Editing a minibinder against an L7Ae-family protein

The target was a ribosomal protein L7Ae/L30e/S12e/Gadd45 domain-containing protein from Bacillota. Its site was a mostly helical surface, with hydrophobic side chains among charged and polar ones.

Target sequence: MIISVKESNRINTLVGFSIKSRQVLIGSDAILNGKNSSAIGVILIDKNLSYNTQKKLNKLETKNCRLWILSNWEDLKVIKKGVKVISILKGNLCDAIIKTFLEEEYAGSKNDK

The starting binder, 68 residues long: DIKEFFEDVRELMEEIAKSDNPEIQEILRELAEIADKYDSDESFDYESPEPNRAVDLIARYFIILSDQ

Backbone model:
């Protein structure tokens, strides 16, 4: 699913704490070749990541592992240059990240009918 | 780096302190206790329970904001 970061301060704060508390896998190699793919709760992908790598990562998407392609990856300021994919391990920070993104999607597109 | 983690915690505490929500004020109190322990000793690593508790508190804060 393609999505944008609109609450960039909140998302950067949450992702930053996830990185600093070591609750992430950084880079496609760690995510695809890691032993704990079932521990991943969300995968965030730069839209400019190679199509073949995105295709491999799409195989990891399940009901319990969300996969989002970000149109505005550069707004994730806490991520080092050159990194085009990060995953957040299941946990309270992951839940907060997912909820923040879904809140933004809901608020931006919801019409009451 | 654990030092940078607690620097970011202190920055977030300044924003949290603006809320009059009692659940958020409880989160602030617990974060302050953890940050004060780190300032006094700097002995924590990521295997210590205090950074893990701080992570849980931070996540709860943002979940409360989303539920408003």
């Amino acid at each position: 699913m393609i999505i944008s970061v609109k609450e960039s301060n909140r998302i950067n704060t949450l992702v930053g704490f996830s990185i600093k508390s070591r609750q992430v896998l950084i880079g496609s190699d760690a995510i695809l070749n890691g032993k704990n793919s079932s521990a991943i709760g969300v995968i965030l992908i730069d839209k400019n990541l190679s199509y073949n790598t995105q295709k491999k990562l799409n195989k990891l998407e399940t009901k319990n592992c969300r996969l989002w392609i970000l149109s505005n990856w550069e707004d994730l300021k806490v991520i080092k240059k050159g990194v085009k994919v990060i995953s957040i391990l299941k946990g309270n920070l992951c839940d907060a990240i997912i909820k923040t993104f879904l809140e933004e999607e809901y608020a931006g597109s919801k019409n009451d009918k | 780096d654990i030092k940078e983690f607690f620097e970011d915690v202190r920055e977030l505490m300044e924003e949290i302190a603006k809320s009059d929500n009692p659940e958020i004020q409880e989160i602030l109190r617990e974060l302050a206790e953890i940050a004060d322990k780190y300032d006094s000793d700097e002995s924590f690593d990521y295997e210590s329970p205090e950074p893990n508790r701080a992570v849980d508190l931070i996540a709860r804060y943002f979940i409360i904001l989303s539920d408003q």

The binder's first helix lay against target Phe17 and Lys20, a loop reached target Lys20 to Arg22, and the third helix spanned the target helices bearing Leu14 and Leu93. All structures and outcomes here were computed, and however plausible they look, none was measured.

The first mutant combined the binder edits D8T and I58Q. Both original residues touched target Phe17, and Asp8 formed a salt bridge with target Lys20. Once the edits were introduced, the predicted interaction weakened sharply. No reliable bound arrangement emerged, perhaps because a charge pair was lost while a polar amide replaced hydrocarbon beside the ring.

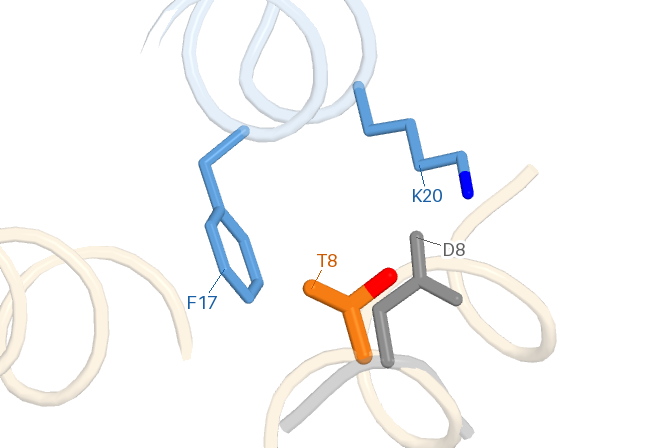
D8T near target Phe17 and Lys20, overlaid on the earlier pose, with the old side chain gray, the new one orange and target residues blue. Dashes in these pictures mark polar contacts in a single prediction; some don't hold up in repeat predictions, and the text doesn't count them.

Next came D1S and Y46L. Asp1 had no lasting partner, while Tyr46 lay against target Lys20, Ser21 and Arg22 and hydrogen-bonded to the Lys20 backbone. The computed verdict was an improved binder, which became the running best. Ser1 made no regular contact and Leu46 kept only target Arg22, so the contacts did not explain the gain.

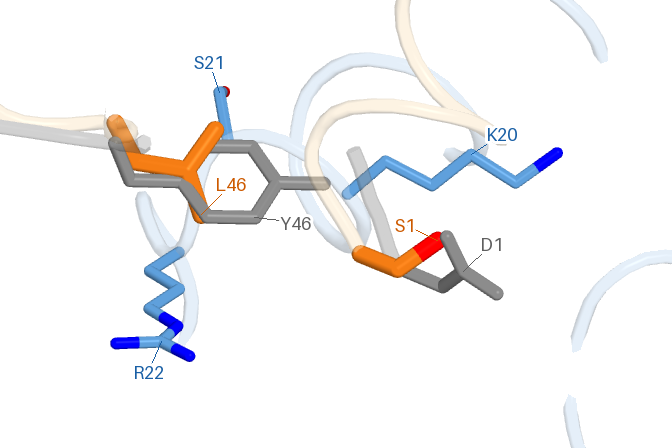
Y46L and D1S with target Lys20, Ser21 and Arg22.

V9A and S66V were then applied where Val9 touched target Phe17 and Ser66 touched target Lys99. The pair seemed to help predicted binding and was carried forward. Ala9 only grazed Phe17, but Val66 reached target Lys99, Thr100 and Glu103, and binder Leu46 picked up target Ser21. Valine may have suited the carbon portions of its polar neighbours, though neither edit was tested alone.

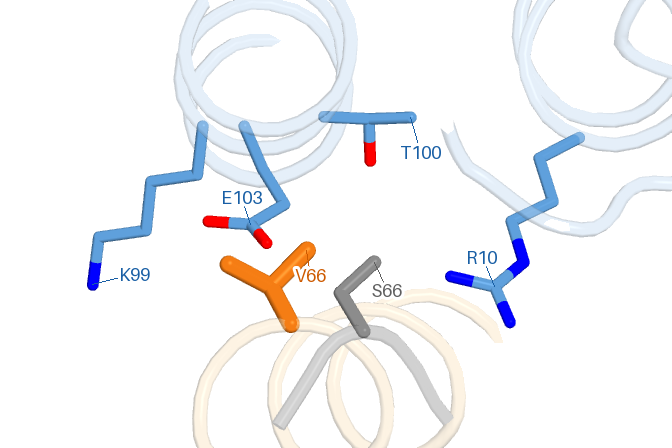
S66V with target Arg10, Lys99, Thr100 and Glu103.

S1L and V66I replaced a serine that brushed target Lys20 and the valine against target Lys99, Thr100 and Glu103. Predicted affinity sank far below that of the running best. Leu1 met target Lys20 and Arg22, and Ile66 kept valine's partners, but binder Leu65 lost target Arg10. The extra bulk at 66 may have nudged the helix end.

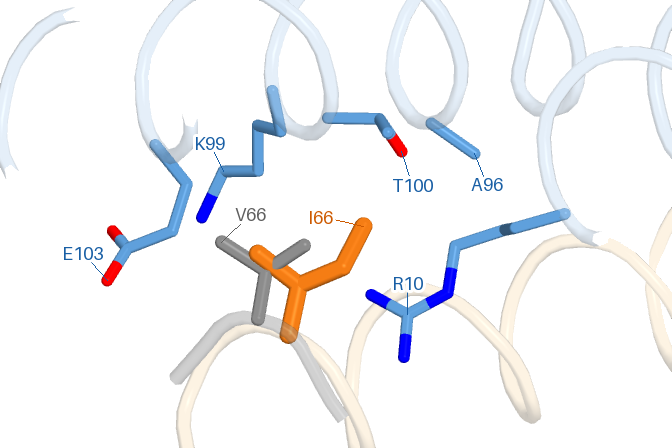
V66I with target Arg10, Ala96, Lys99, Thr100 and Glu103.

A59P and F62W altered the third helix, where Ala59 sat against target Asn92 and Leu93, and Phe62 against target Arg10, Thr13 and Leu14. If these edits were made, the prediction ran, binding would be severely compromised. The mutant could not be placed with confidence. Proline lacks the backbone hydrogen a helix needs and tryptophan takes more room, so either could have been responsible.

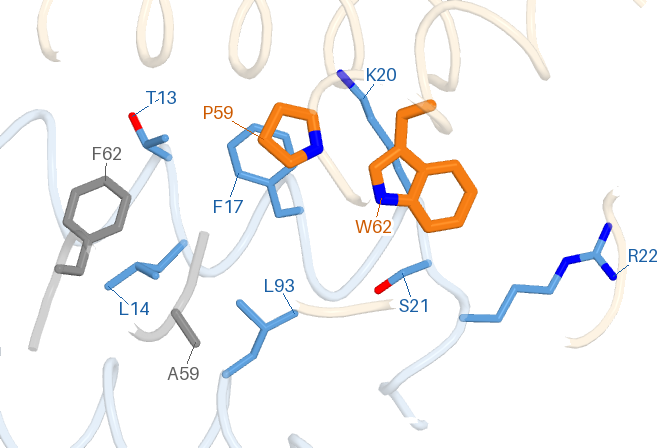
F62W and A59P overlaid on the earlier pose, near target Thr13, Leu14, Phe17 and Leu93.

E47R and V66L changed a loop glutamate with no regular contact and the valine facing target Lys99, Thr100 and Glu103. Calculations indicated that the pair strongly disfavored complex formation. Arg47 found no partner and Leu66 kept the same neighbours, leaving the cause unclear. Leucine may have fitted poorly, or the charge reversal may have reduced attraction to this basic site.

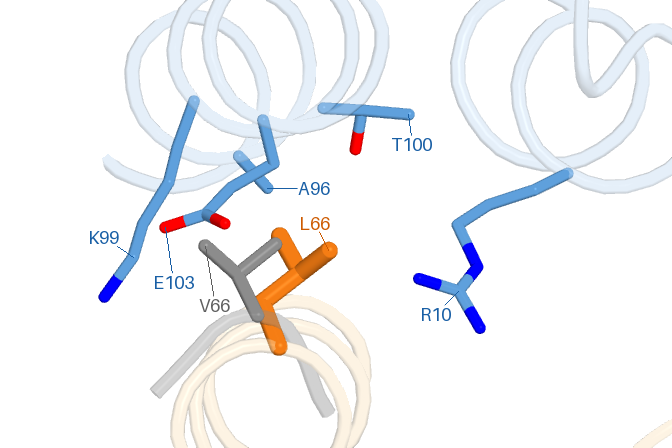
V66L with target Arg10, Ala96, Lys99, Thr100 and Glu103.

D8Y and A9R fell in the first helix. Asp8 touched target Phe17 and paired with target Lys20, while Ala9 just reached Phe17. With both edits in place, the modelled interaction became much weaker. No dependable pose was found. Removing an acid and adding a long cation near the target's lysine plausibly spoiled both charge and fit.

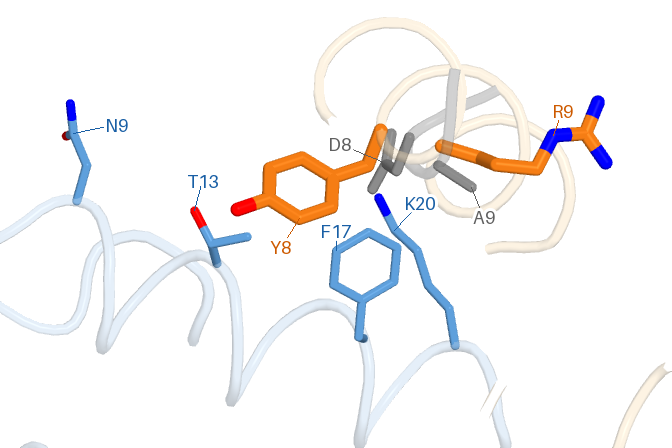
D8Y and A9R overlaid on the earlier pose, near target Asn9, Thr13, Phe17 and Lys20.

L46Y and N52Q restored the loop tyrosine and lengthened an amide in the third helix. Leu46 had touched target Ser21 and Arg22, and Asn52 nothing consistently. The verdict was a better predicted binder, and this became the running best. Tyr46 kept both neighbours and regained the hydrogen bond to the target Lys20 backbone, while Gln52 brushed target Gln23. That bond may have helped, but mutants had now improved with swaps in both directions at 46, so the accompanying edits may have mattered.

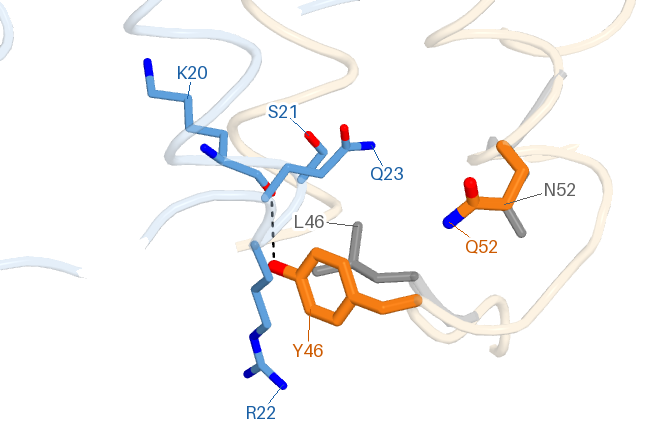
L46Y and N52Q with target Lys20, Ser21, Arg22 and Gln23.

E50D and D67N changed residues that had no stable contact in the running best, although Asp67 had paired with target Lys99 at the start. The edits seemed to hurt predicted binding and were dropped. Neither new residue engaged the target. Binder Ala9 settled onto target Phe17, but binder Tyr46 lost its hydrogen bond and its contact with target Ser21, suggesting an indirect effect on the loop.

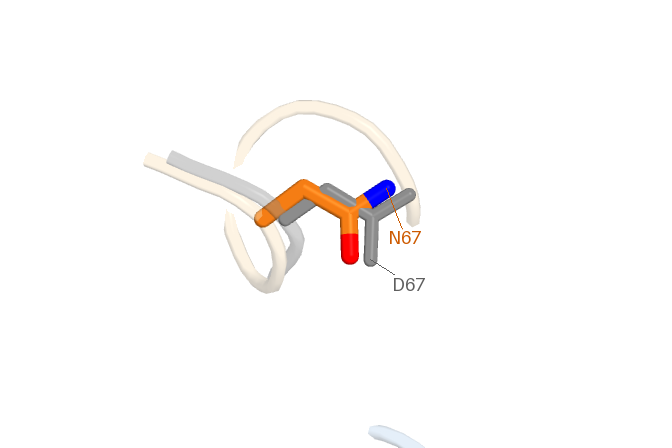
D67N, with no target residue close enough to be drawn.

I58V and A59Y trimmed the isoleucine on target Phe17 and enlarged the alanine on target Asn92 and Leu93. Expected affinity fell far below that of the running best. The binder's placement was uncertain, and a likely reason was that tyrosine could not fit where a methyl group had sat.

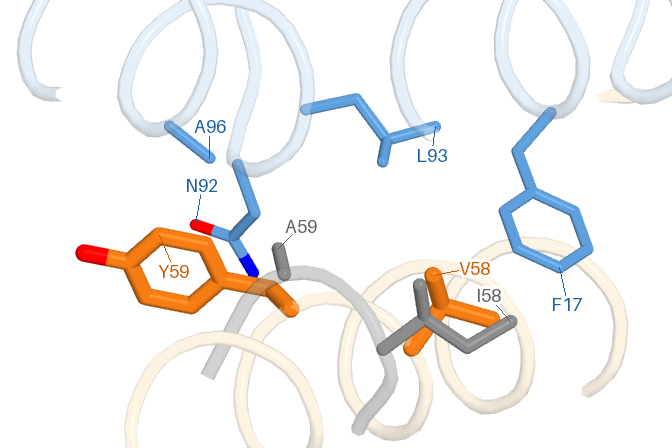
A59Y and I58V with target Phe17, Asn92, Leu93 and Ala96.

A9I and F62L replaced the alanine skimming target Phe17 and the ring against target Arg10, Thr13 and Leu14. Were they made, binding would be expected to suffer greatly. There was no trustworthy complex to inspect. Leucine may have covered the patch less well than a flat ring, or isoleucine may have crowded Phe17.

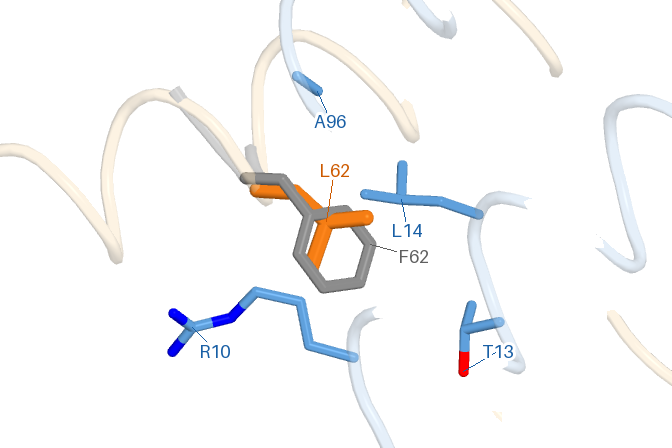
F62L with target Arg10, Thr13, Leu14 and Ala96.

I2V and F62M changed the same ring along with Ile2, which had no persistent target contact. The calculations showed complex formation to be heavily disfavored. Met62 held target Thr13 and Leu14 but lost Arg10, while binder Tyr46 gained packing against target Lys20. This hinted that the aromatic face, which can lie along an arginine, was hard to replace.

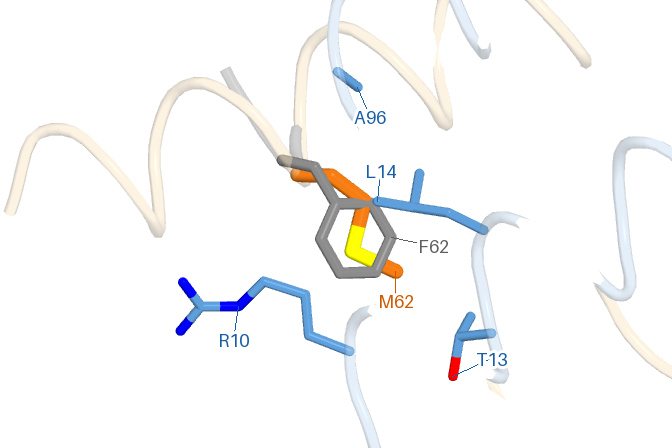
F62M with target Arg10, Thr13, Leu14 and Ala96.

In the F5N and I63R mutant, the original Phe5 had covered target Phe17, Lys20 and Ser21, and Ile63 had met target Ala96 and Lys99. Once these edits went in, the predicted interaction weakened greatly, and no convincing pose remained. Asparagine probably left hydrophobic surface uncovered, while arginine may have been repelled by Lys99.

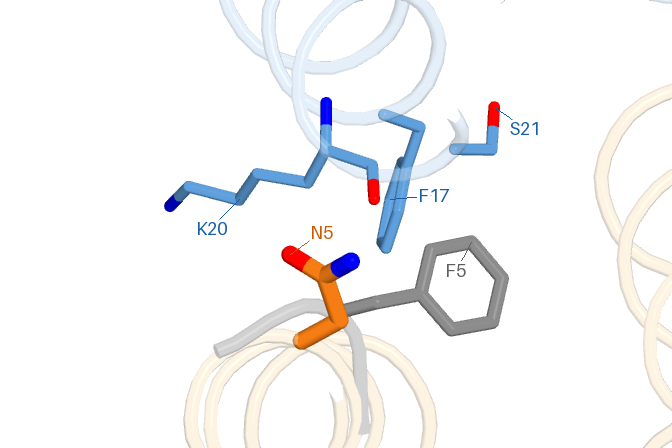
F5N overlaid on the earlier pose, near target Phe17, Lys20 and Ser21.

A59S and I63E changed the alanine against target Asn92 and Leu93 and the isoleucine against target Ala96 and Lys99. The computed verdict was a badly impaired binder, without a well-defined position on the target. Glutamate might have paired with Lys99, but the cost of burying polar groups at these positions probably outweighed any such benefit.

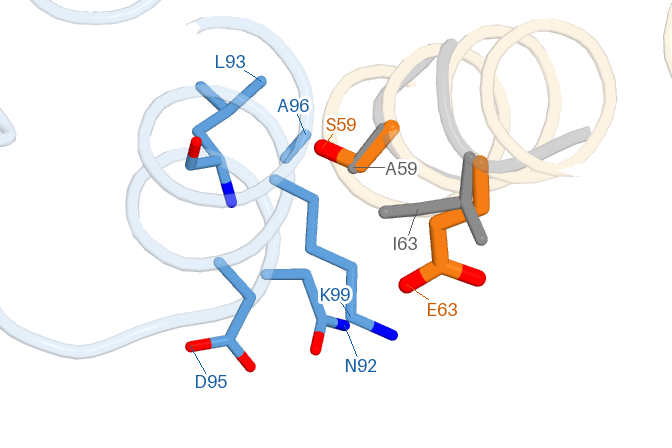
A59S and I63E overlaid on the earlier pose, near target Asn92, Leu93, Asp95, Ala96 and Lys99.

S1W and A9L enlarged residues that lightly touched target Lys20 and Phe17, respectively. They appeared to hurt modelled binding severely. Trp1 rested on Lys20 and Leu9 still only grazed Phe17. Binder Phe5 and Tyr46 both lost target Ser21, and the tyrosine's hydrogen bond disappeared, suggesting that added bulk displaced existing contacts.

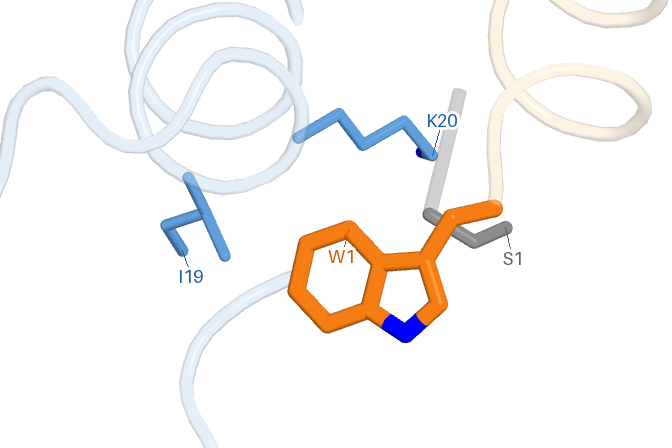
S1W with target Ile19 and Lys20.

L12F and L65M replaced leucines lying on target Phe17 and Arg10, respectively. Predicted affinity stayed about level with the running best, which was retained. Phe12 and Met65 kept the same partners, so these positions seemed to tolerate other hydrophobic shapes.

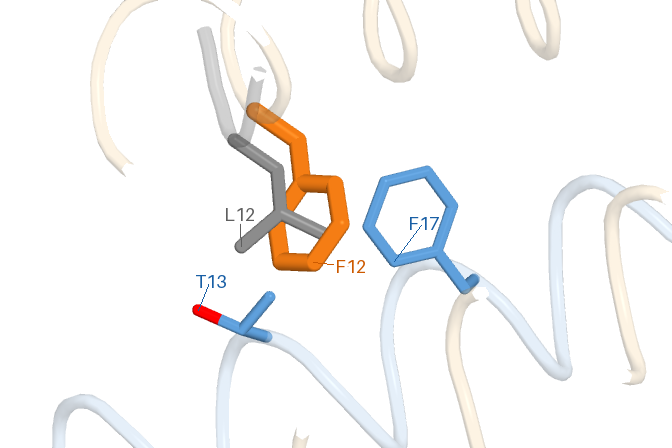
L12F with target Thr13 and Phe17.

The best design overall carried D1S, V9A, N52Q and S66V, with Tyr46 restored. It was predicted to bind far better than the start, and its interface was modelled with confidence.

Final sequence: SIKEFFEDARELMEEIAKSDNPEIQEILRELAEIADKYDSDESFDYESPEPQRAVDLIARYFIILVDQ

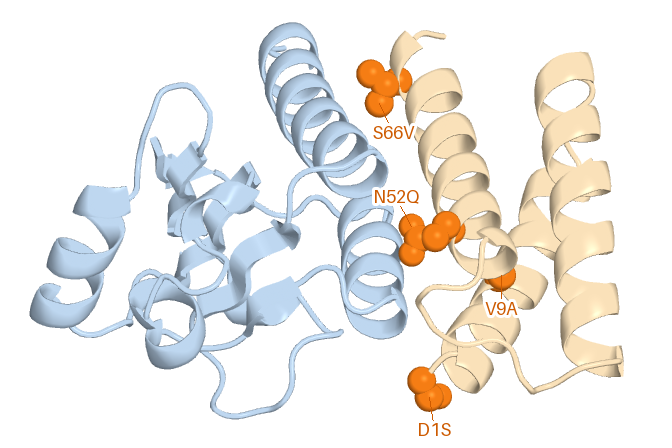
The final complex, with the target pale blue, the binder pale orange and side chains that differ from the start as orange spheres.

The predictions favored a binder with a closely fitted hydrophobic centre: Phe5, Leu12 and Ile58 around target Phe17, Val55 and a small Ala59 on target Leu93, Phe62 across target Arg10, Thr13 and Leu14, and Ile63 on target Ala96. Around it, they favored a compact Val66 beside target Thr100, a hydrophobic residue at 65 on target Arg10, and an acidic Asp8 paired with target Lys20. Binder Tyr46 and Asp56 supplied hydrogen bonds to the target's Lys20 backbone and Asn92.

Because edits came in pairs, the lessons for single positions remained inferences. Within that limit, the predictions favored keeping binder positions 1, 9 and 59 small, and avoiding polar residues at 5, 58, 59 and 63, proline within the third helix, anything larger than valine at 66, and replacement of Asp8 or Phe62.